Tuning a nanobody against a Burkholderiales response regulator

This site on a response regulator from Burkholderiales poses a mixed chemical problem. Hydrophobic side chains on a helix lie beside loops that present charges and exposed backbone, so a binder must cover greasy surface while giving new partners to any polar groups it takes out of water. All structures and binding outcomes here are computed by a model, and none is measured.

Target sequence: MSLNPPRILLVEDEAIIAFDIFMQLKDLGYDAVGPVKTGERAIEAAGHLRPDLILMDIHLAGEMDGISAAQAIRTQFDLPCVFLSAFDGDATRERAMLAKPSGYLTKPFAECDLRTVIEDALANP

Starting nanobody: QLQLVESGGGLVQAGGSMRLSCAASRNDDIIYTGWHRQAPGKQRELVAKIQHYSITYADSVKGRFTISRDNTKNTVYLQMNSLKVEDTAVYYCAAFGFEINELYWGQGTQVTVSS

Backbone model:
Amino acid sequence: MSLNPPRILLVEDEAIIAFDIFMQLKDLGYDAVGPVKTGERAIEAAGHLRPDLILMDIHLAGEMDGISAAQAIRTQFDLPCVFLSAFDGDATRERAMLAKPSGYLTKPFAECDLRTVIEDALANP
Amino acid sequence: QLQLVESGGGLVQAGGSMRLSCAASRNDDIIYTGWHRQAPGKQRELVAKIQHYSITYADSVKGRFTISRDNTKNTVYLQMNSLKVEDTAVYYCAAFGFEINELYWGQGTQVTVSS
């Protein structure tokens, strides 16, 4: 790991889930930032905080979902996203893959699965 | 940045009451706020927390302590009644929330309960 731990922006609008994932990121040794709860704020935070990776829940508060936010962040800042998903249907998963994410996790997940997806995403941005 | 300022600690006789306050510098989307304490030679332990809309108390303080929040003042209170010598500790306020970027702790306030 570098002297500066990778910065991970968390985008999640459910408070209990956001706290849990944020603490897992800190336990894994990352520079966790956020959490933010809307796609619009995720785009703003990506620009200002300059994370190395965004963990992006697909379903967010507001009009913009996480897939749209990830596409905007890639377009504007060329930053990679890993999607966090509930048990979504095939159409949602298919749409998410068109955004070319650097990873995809289904909730609930173990901390070791979070570590693995982040390591893979950072190695292959 | 979020700053947390505790107040209200001090010396009190057993059986007495005391109220701690924790003023936050922001009133953004706070998800978690709570009180922890650390007695000499012991690990820091949860006393009471408000997480979202749920309140939780440590078993050792149930019925004696009450946590509350005044959102208009960005302040969380810990009302401590029927104090025991075992309640002697440094009490820390903690908070977490959206766009705060860290779990924040106050500097702590000493509560000393004399027999």

Numbering runs sequentially along each chain, without an antibody scheme, and residues are the nanobody's unless marked as the target's. Each variant is made from and compared with the template, the best design so far.

D29Y changes a CDR1 aspartate that only grazes target K37. Should we expect it to leave binding intact, or change it?

Result: Change it for the worse, by prediction, so the template stays. The model cannot place this variant confidently, which leaves its contacts unknown. Losing a negative charge near the lysine may be the cost.

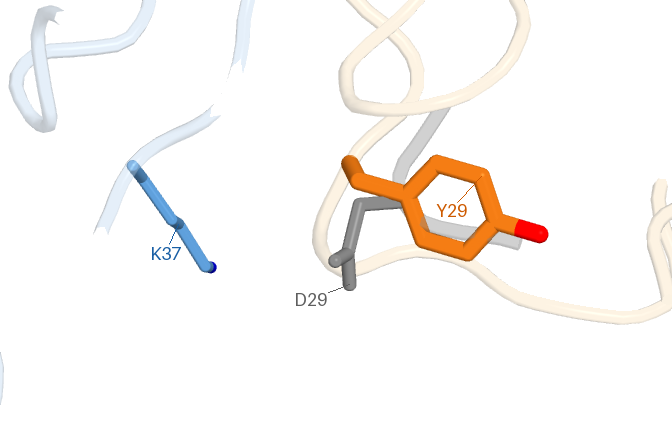
D29Y is shown near target K37, with the old side chain gray, the new one orange and the target blue. Dashes in these pictures mark polar contacts in a single prediction; the text counts only contacts that most of the models share.

F96Y+N101P alters CDR3. F96 rests against target F19, F22 and P35, while N101 hydrogen-bonds to the backbone of target G34 through its own backbone and side chain. Is the pair predicted to strengthen or weaken the complex?

Result: Weaken it, and the pair is dropped. No reliable pose emerges. Proline lacks a backbone NH to donate, and tyrosine brings a hydroxyl to a hydrophobic patch, so either change could be responsible.

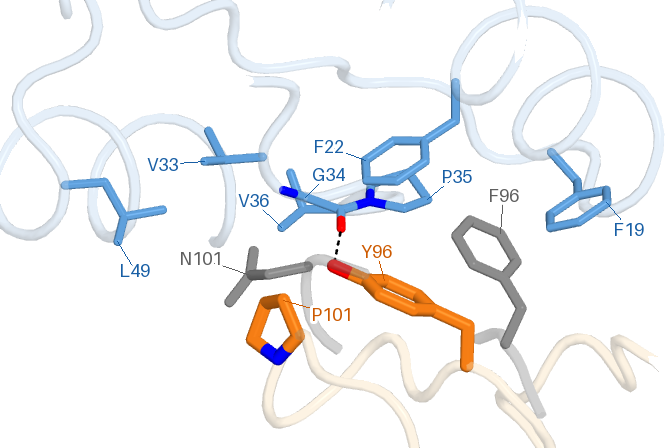
F96Y+N101P is shown with target F19, F22, G34 and P35.

E99T replaces a CDR3 glutamate that forms a salt bridge with target R41, lies against target V36 and bonds backbone to backbone with target P35. Is it positive, negative or null for predicted affinity?

Result: Negative, most likely, so E99 stays. The binding geometry is uncertain, but a short, neutral threonine cannot form the salt bridge, which plausibly explains the loss.

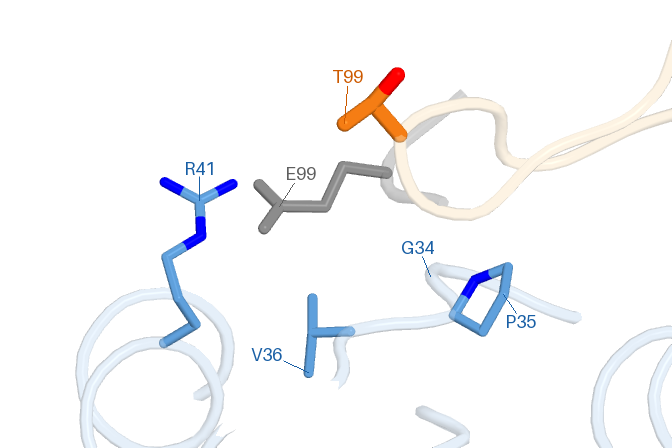
E99T is shown with target P35, V36 and R41.

N101I changes only the asparagine that bonds to target G34. Where does this variant stand against the template in predicted binding?

Result: Behind it, with no dependable pose, and it is set aside. Isoleucine's branched hydrocarbon side chain cannot donate a hydrogen bond, suggesting that the target backbone here prefers a polar partner.

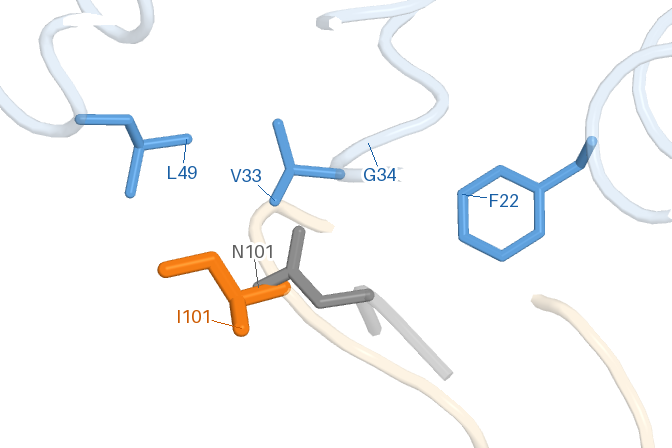
N101I is shown with target F22, V33, G34 and L49.

F98Y adds a hydroxyl to a CDR3 ring nestled among target D13, A15, A18, P35 and K37. Should we expect binding to hold steady, or change?

Result: Predicted binding changes for the better, and F98Y enters the template. Y98 keeps the ring's contacts, reaches target V36 and hydrogen-bonds to the backbone of target E12, D13 and A15. The hydroxyl probably satisfies polar groups in this pocket that phenylalanine can only cover.

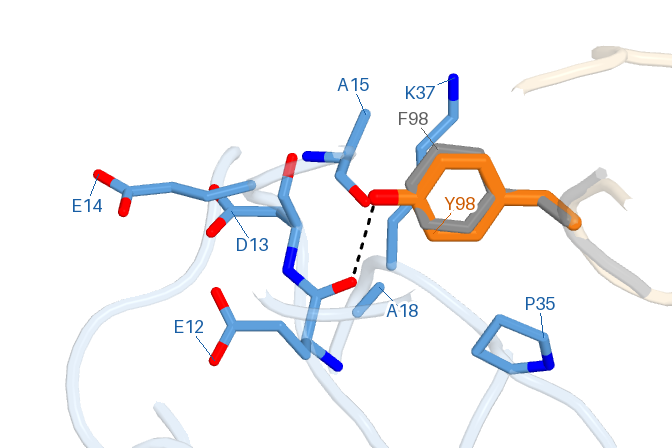
F98Y is shown among target E12, D13, A15, A18, P35 and K37.

D29I removes an aspartate that, in the new template, forms a salt bridge with target K37. Does it strengthen or weaken the modelled complex?

Result: Weakens it, so D29 stays. The pose is unresolved. Isoleucine and tyrosine differ in shape but are both uncharged, which points to the acid as the useful feature.

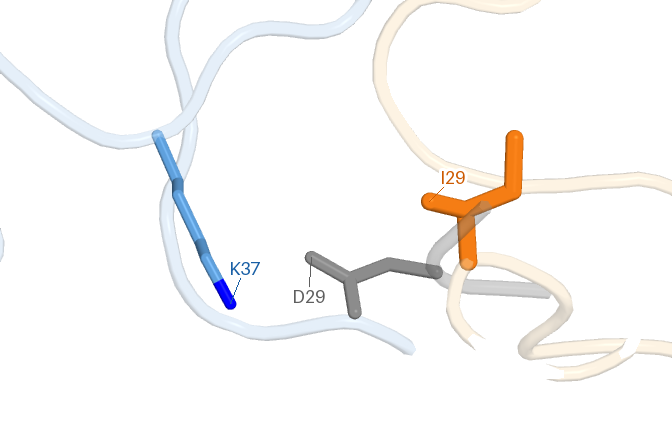
D29I is shown beside target K37.

G97A+E99K changes a CDR3 glycine that skims target G34 and P35, along with the glutamate paired with target R41. Does it rate as positive, negative or null for computed affinity?

Result: Strongly negative, most likely, and the template stands. The variant has no trustworthy pose. Lysine may be repelled by the arginine, and alanine may crowd or reshape the loop, but their effects cannot be separated.

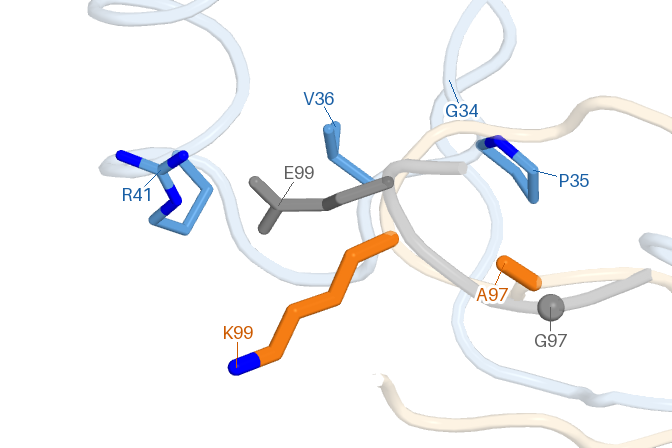
G97A+E99K is laid onto the earlier design's pose beside target G34, P35, V36 and R41.

S54R puts a long, positive side chain in place of a CDR2 serine with no lasting target contact. Where does its predicted binding fall relative to the template?

Result: Level with it, and the change is not kept. R54 just brushes target I16, probably too lightly to matter.

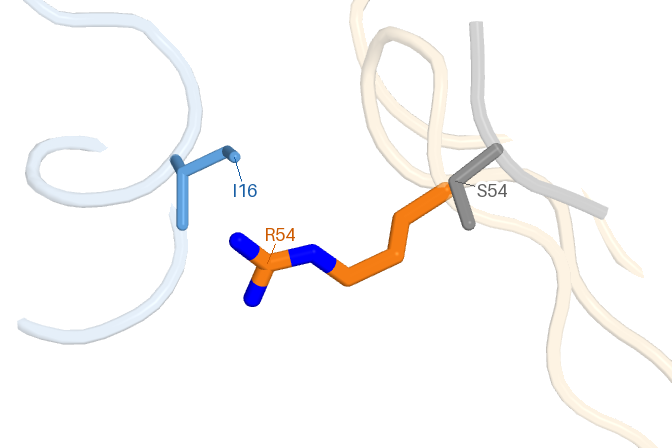
S54R is shown near target I16.

Q51L replaces a CDR2 glutamine that leans on target F19. Should we expect it to leave binding as it is, or shift it?

Result: Shift it greatly for the better, in the model, and Q51L joins the template. L51 contacts target I16 as well as F19, and the neighbouring H52 also gains contact with target I16. Leucine likely suits this hydrophobic helix face because it covers the surface without burying a polar amide.

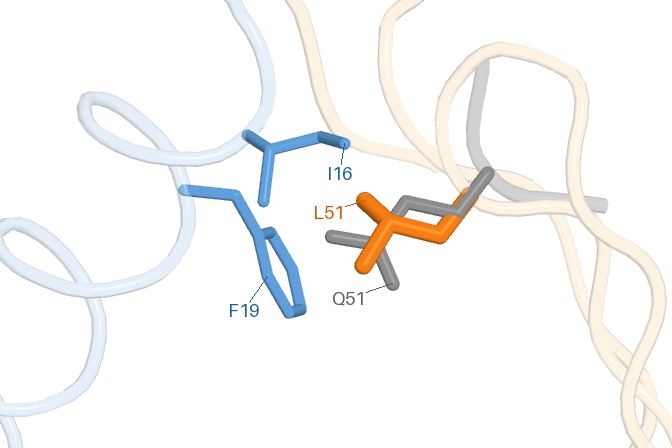
Q51L is shown with target I16 and F19.

I31L+N101E changes a CDR1 isoleucine that sits against target A15 and the asparagine bonded to target G34. Does the pair strengthen or weaken the predicted complex?

Result: Weakens it severely, and it is discarded. No pose is convincing. A charged glutamate side chain cannot donate a hydrogen bond to a backbone carbonyl, though leucine's different shape may also contribute.

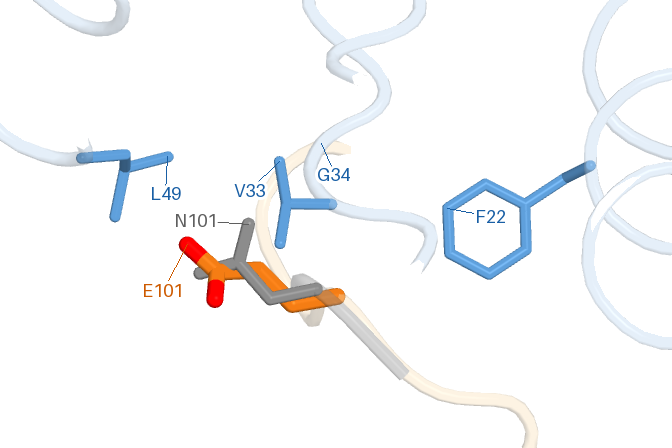
N101E is shown with target F22, V33, G34 and L49.

S54R returns on the template carrying L51, where S54 still has no steady partner. Is it now positive, negative or null for predicted affinity?

Result: Null, most likely, and serine stays. R54 finds no consistent contact either, so this position seems to lie outside the working interface.

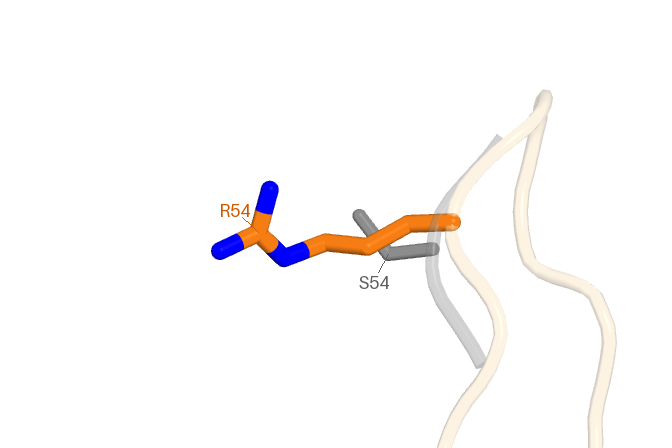
S54R is shown with no target residue close enough to draw.

N101S+E102D shortens adjacent CDR3 side chains. N101 bonds to target G34, and E102 forms a salt bridge with target K26. Where does this variant stand in modelled binding?

Result: Level with the template, which is retained. S101 preserves the bonding to target G34 and touches target V33, D102 keeps the salt bridge, and I100 gains a backbone hydrogen bond with target G34. The shorter residues apparently do the same chemical jobs, and the added contacts bring no clear gain.

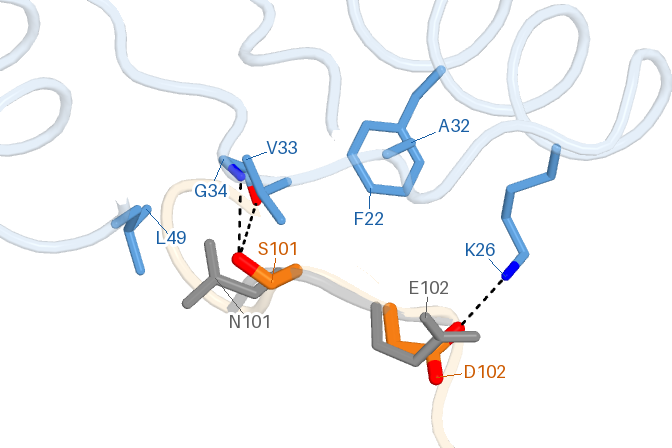
N101S+E102D is shown with target K26, V33 and G34.

Y98N swaps out the tyrosine that bonds to the backbone of target E12, D13 and A15 and fits against target residues including A18, P35 and K37. Should we expect binding to stay intact, or change?

Result: Computed binding changes very much for the worse, so Y98 stays. The model settles on no pose. Asparagine is polar, but probably too short to fill the pocket or reach the same backbone groups.

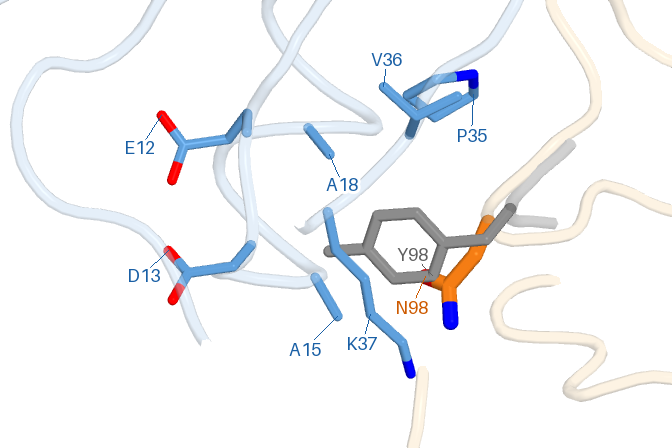
Y98N is laid onto the earlier design's pose among target E12, D13, A15, A18 and P35.

I100L+N101Q changes a CDR3 isoleucine in glancing contact with target G34 and lengthens the amide bonded to that glycine. Does it strengthen or weaken the modelled complex?

Result: Does neither, and it is not adopted. L100 remains marginal, and Q101 reproduces the hydrogen bonding. Together with the serine variant, this suggests that a neutral donor matters more than length at position 101.

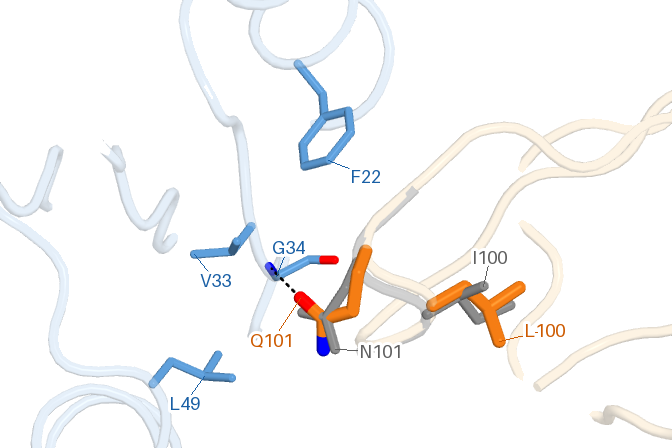
I100L+N101Q is shown with target F22, V33, G34 and L49.

Y98F+E99K removes the hydroxyl facing the backbone of target E12, D13 and A15, and reverses the charge facing target R41. Is it positive, negative or null for expected affinity?

Result: Strongly negative, most likely, and the variant is dropped without a reliable pose. Y98F undoes an earlier gain, and E99K probably adds repulsion. Both variants containing K99 fare very poorly, although that change is not tested alone.

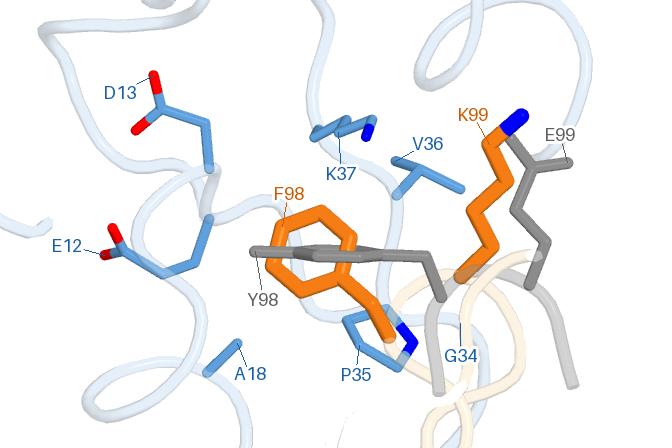
Y98F+E99K is laid onto the earlier design's pose near target E12, D13, P35, V36 and K37.

H52D+I100G replaces a CDR2 histidine lying against target A15 and I16, and strips the side chain from I100, which hardly meets target G34. Where does the variant stand in predicted binding?

Result: Ahead of the template, and both changes are carried forward. D52 keeps the same partners, G100 stays in marginal contact, and Y98 loses its packing against target A15. These contacts do not explain the gain, and neither change can be credited alone.

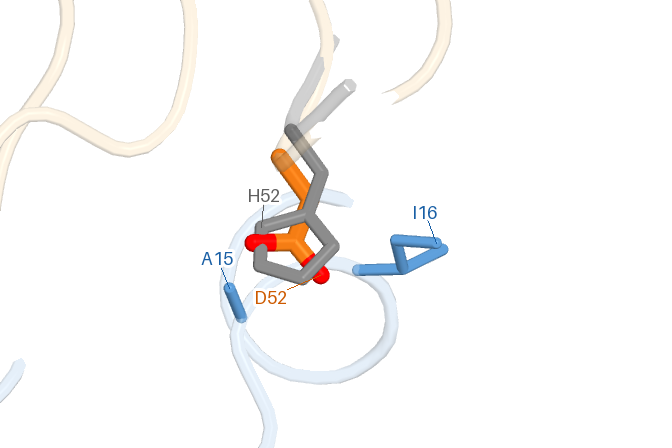
H52D is shown with target A15 and I16.

N101G removes the side chain from an asparagine that now touches target V33 while bonding to target G34. Should we expect it to leave binding intact, or change it?

Result: Change it for the worse, by prediction, so N101 stays. G101 retains only the backbone-to-backbone bond with target G34, and Y98 loses its hydrogen bond to target A15. The side chain seems to add a hold of its own, and glycine may also loosen the loop.

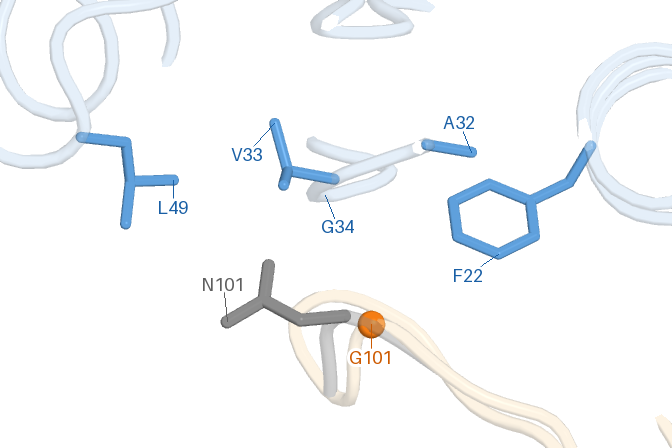
N101G is shown with target F22, V33, G34 and L49.

The best design overall carries Q51L+H52D+F98Y+I100G. It is predicted to bind far better than the starting nanobody, and its interface is modelled with confidence.

Final sequence: QLQLVESGGGLVQAGGSMRLSCAASRNDDIIYTGWHRQAPGKQRELVAKILDYSITYADSVKGRFTISRDNTKNTVYLQMNSLKVEDTAVYYCAAFGYEGNELYWGQGTQVTVSS

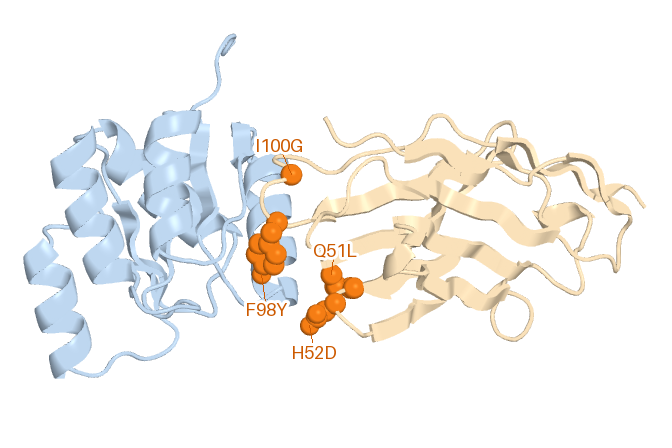
The final complex is shown with the target pale blue, the binder pale orange and the side chains that differ from the start as orange spheres.

The predictions favor hydrophobic cover for the target helix, with L51 against target I16 and F19. F96 lies on target F19, F22, M23 and P35, while I31, Y32 and D52 also meet the helix, though their individual contributions are not isolated. Along the target loops, the predictions favor tyrosine at 98 for its ring and hydroxyl, acids at 29 and 99 opposite target K37 and R41, and a neutral hydrogen-bond donor at 101 for target G34. Positions 54 and 100 appear tolerant. The changes to avoid are those that remove or reverse those acidic charges, take the ring or hydroxyl from 98, or leave 101 without a side-chain donor.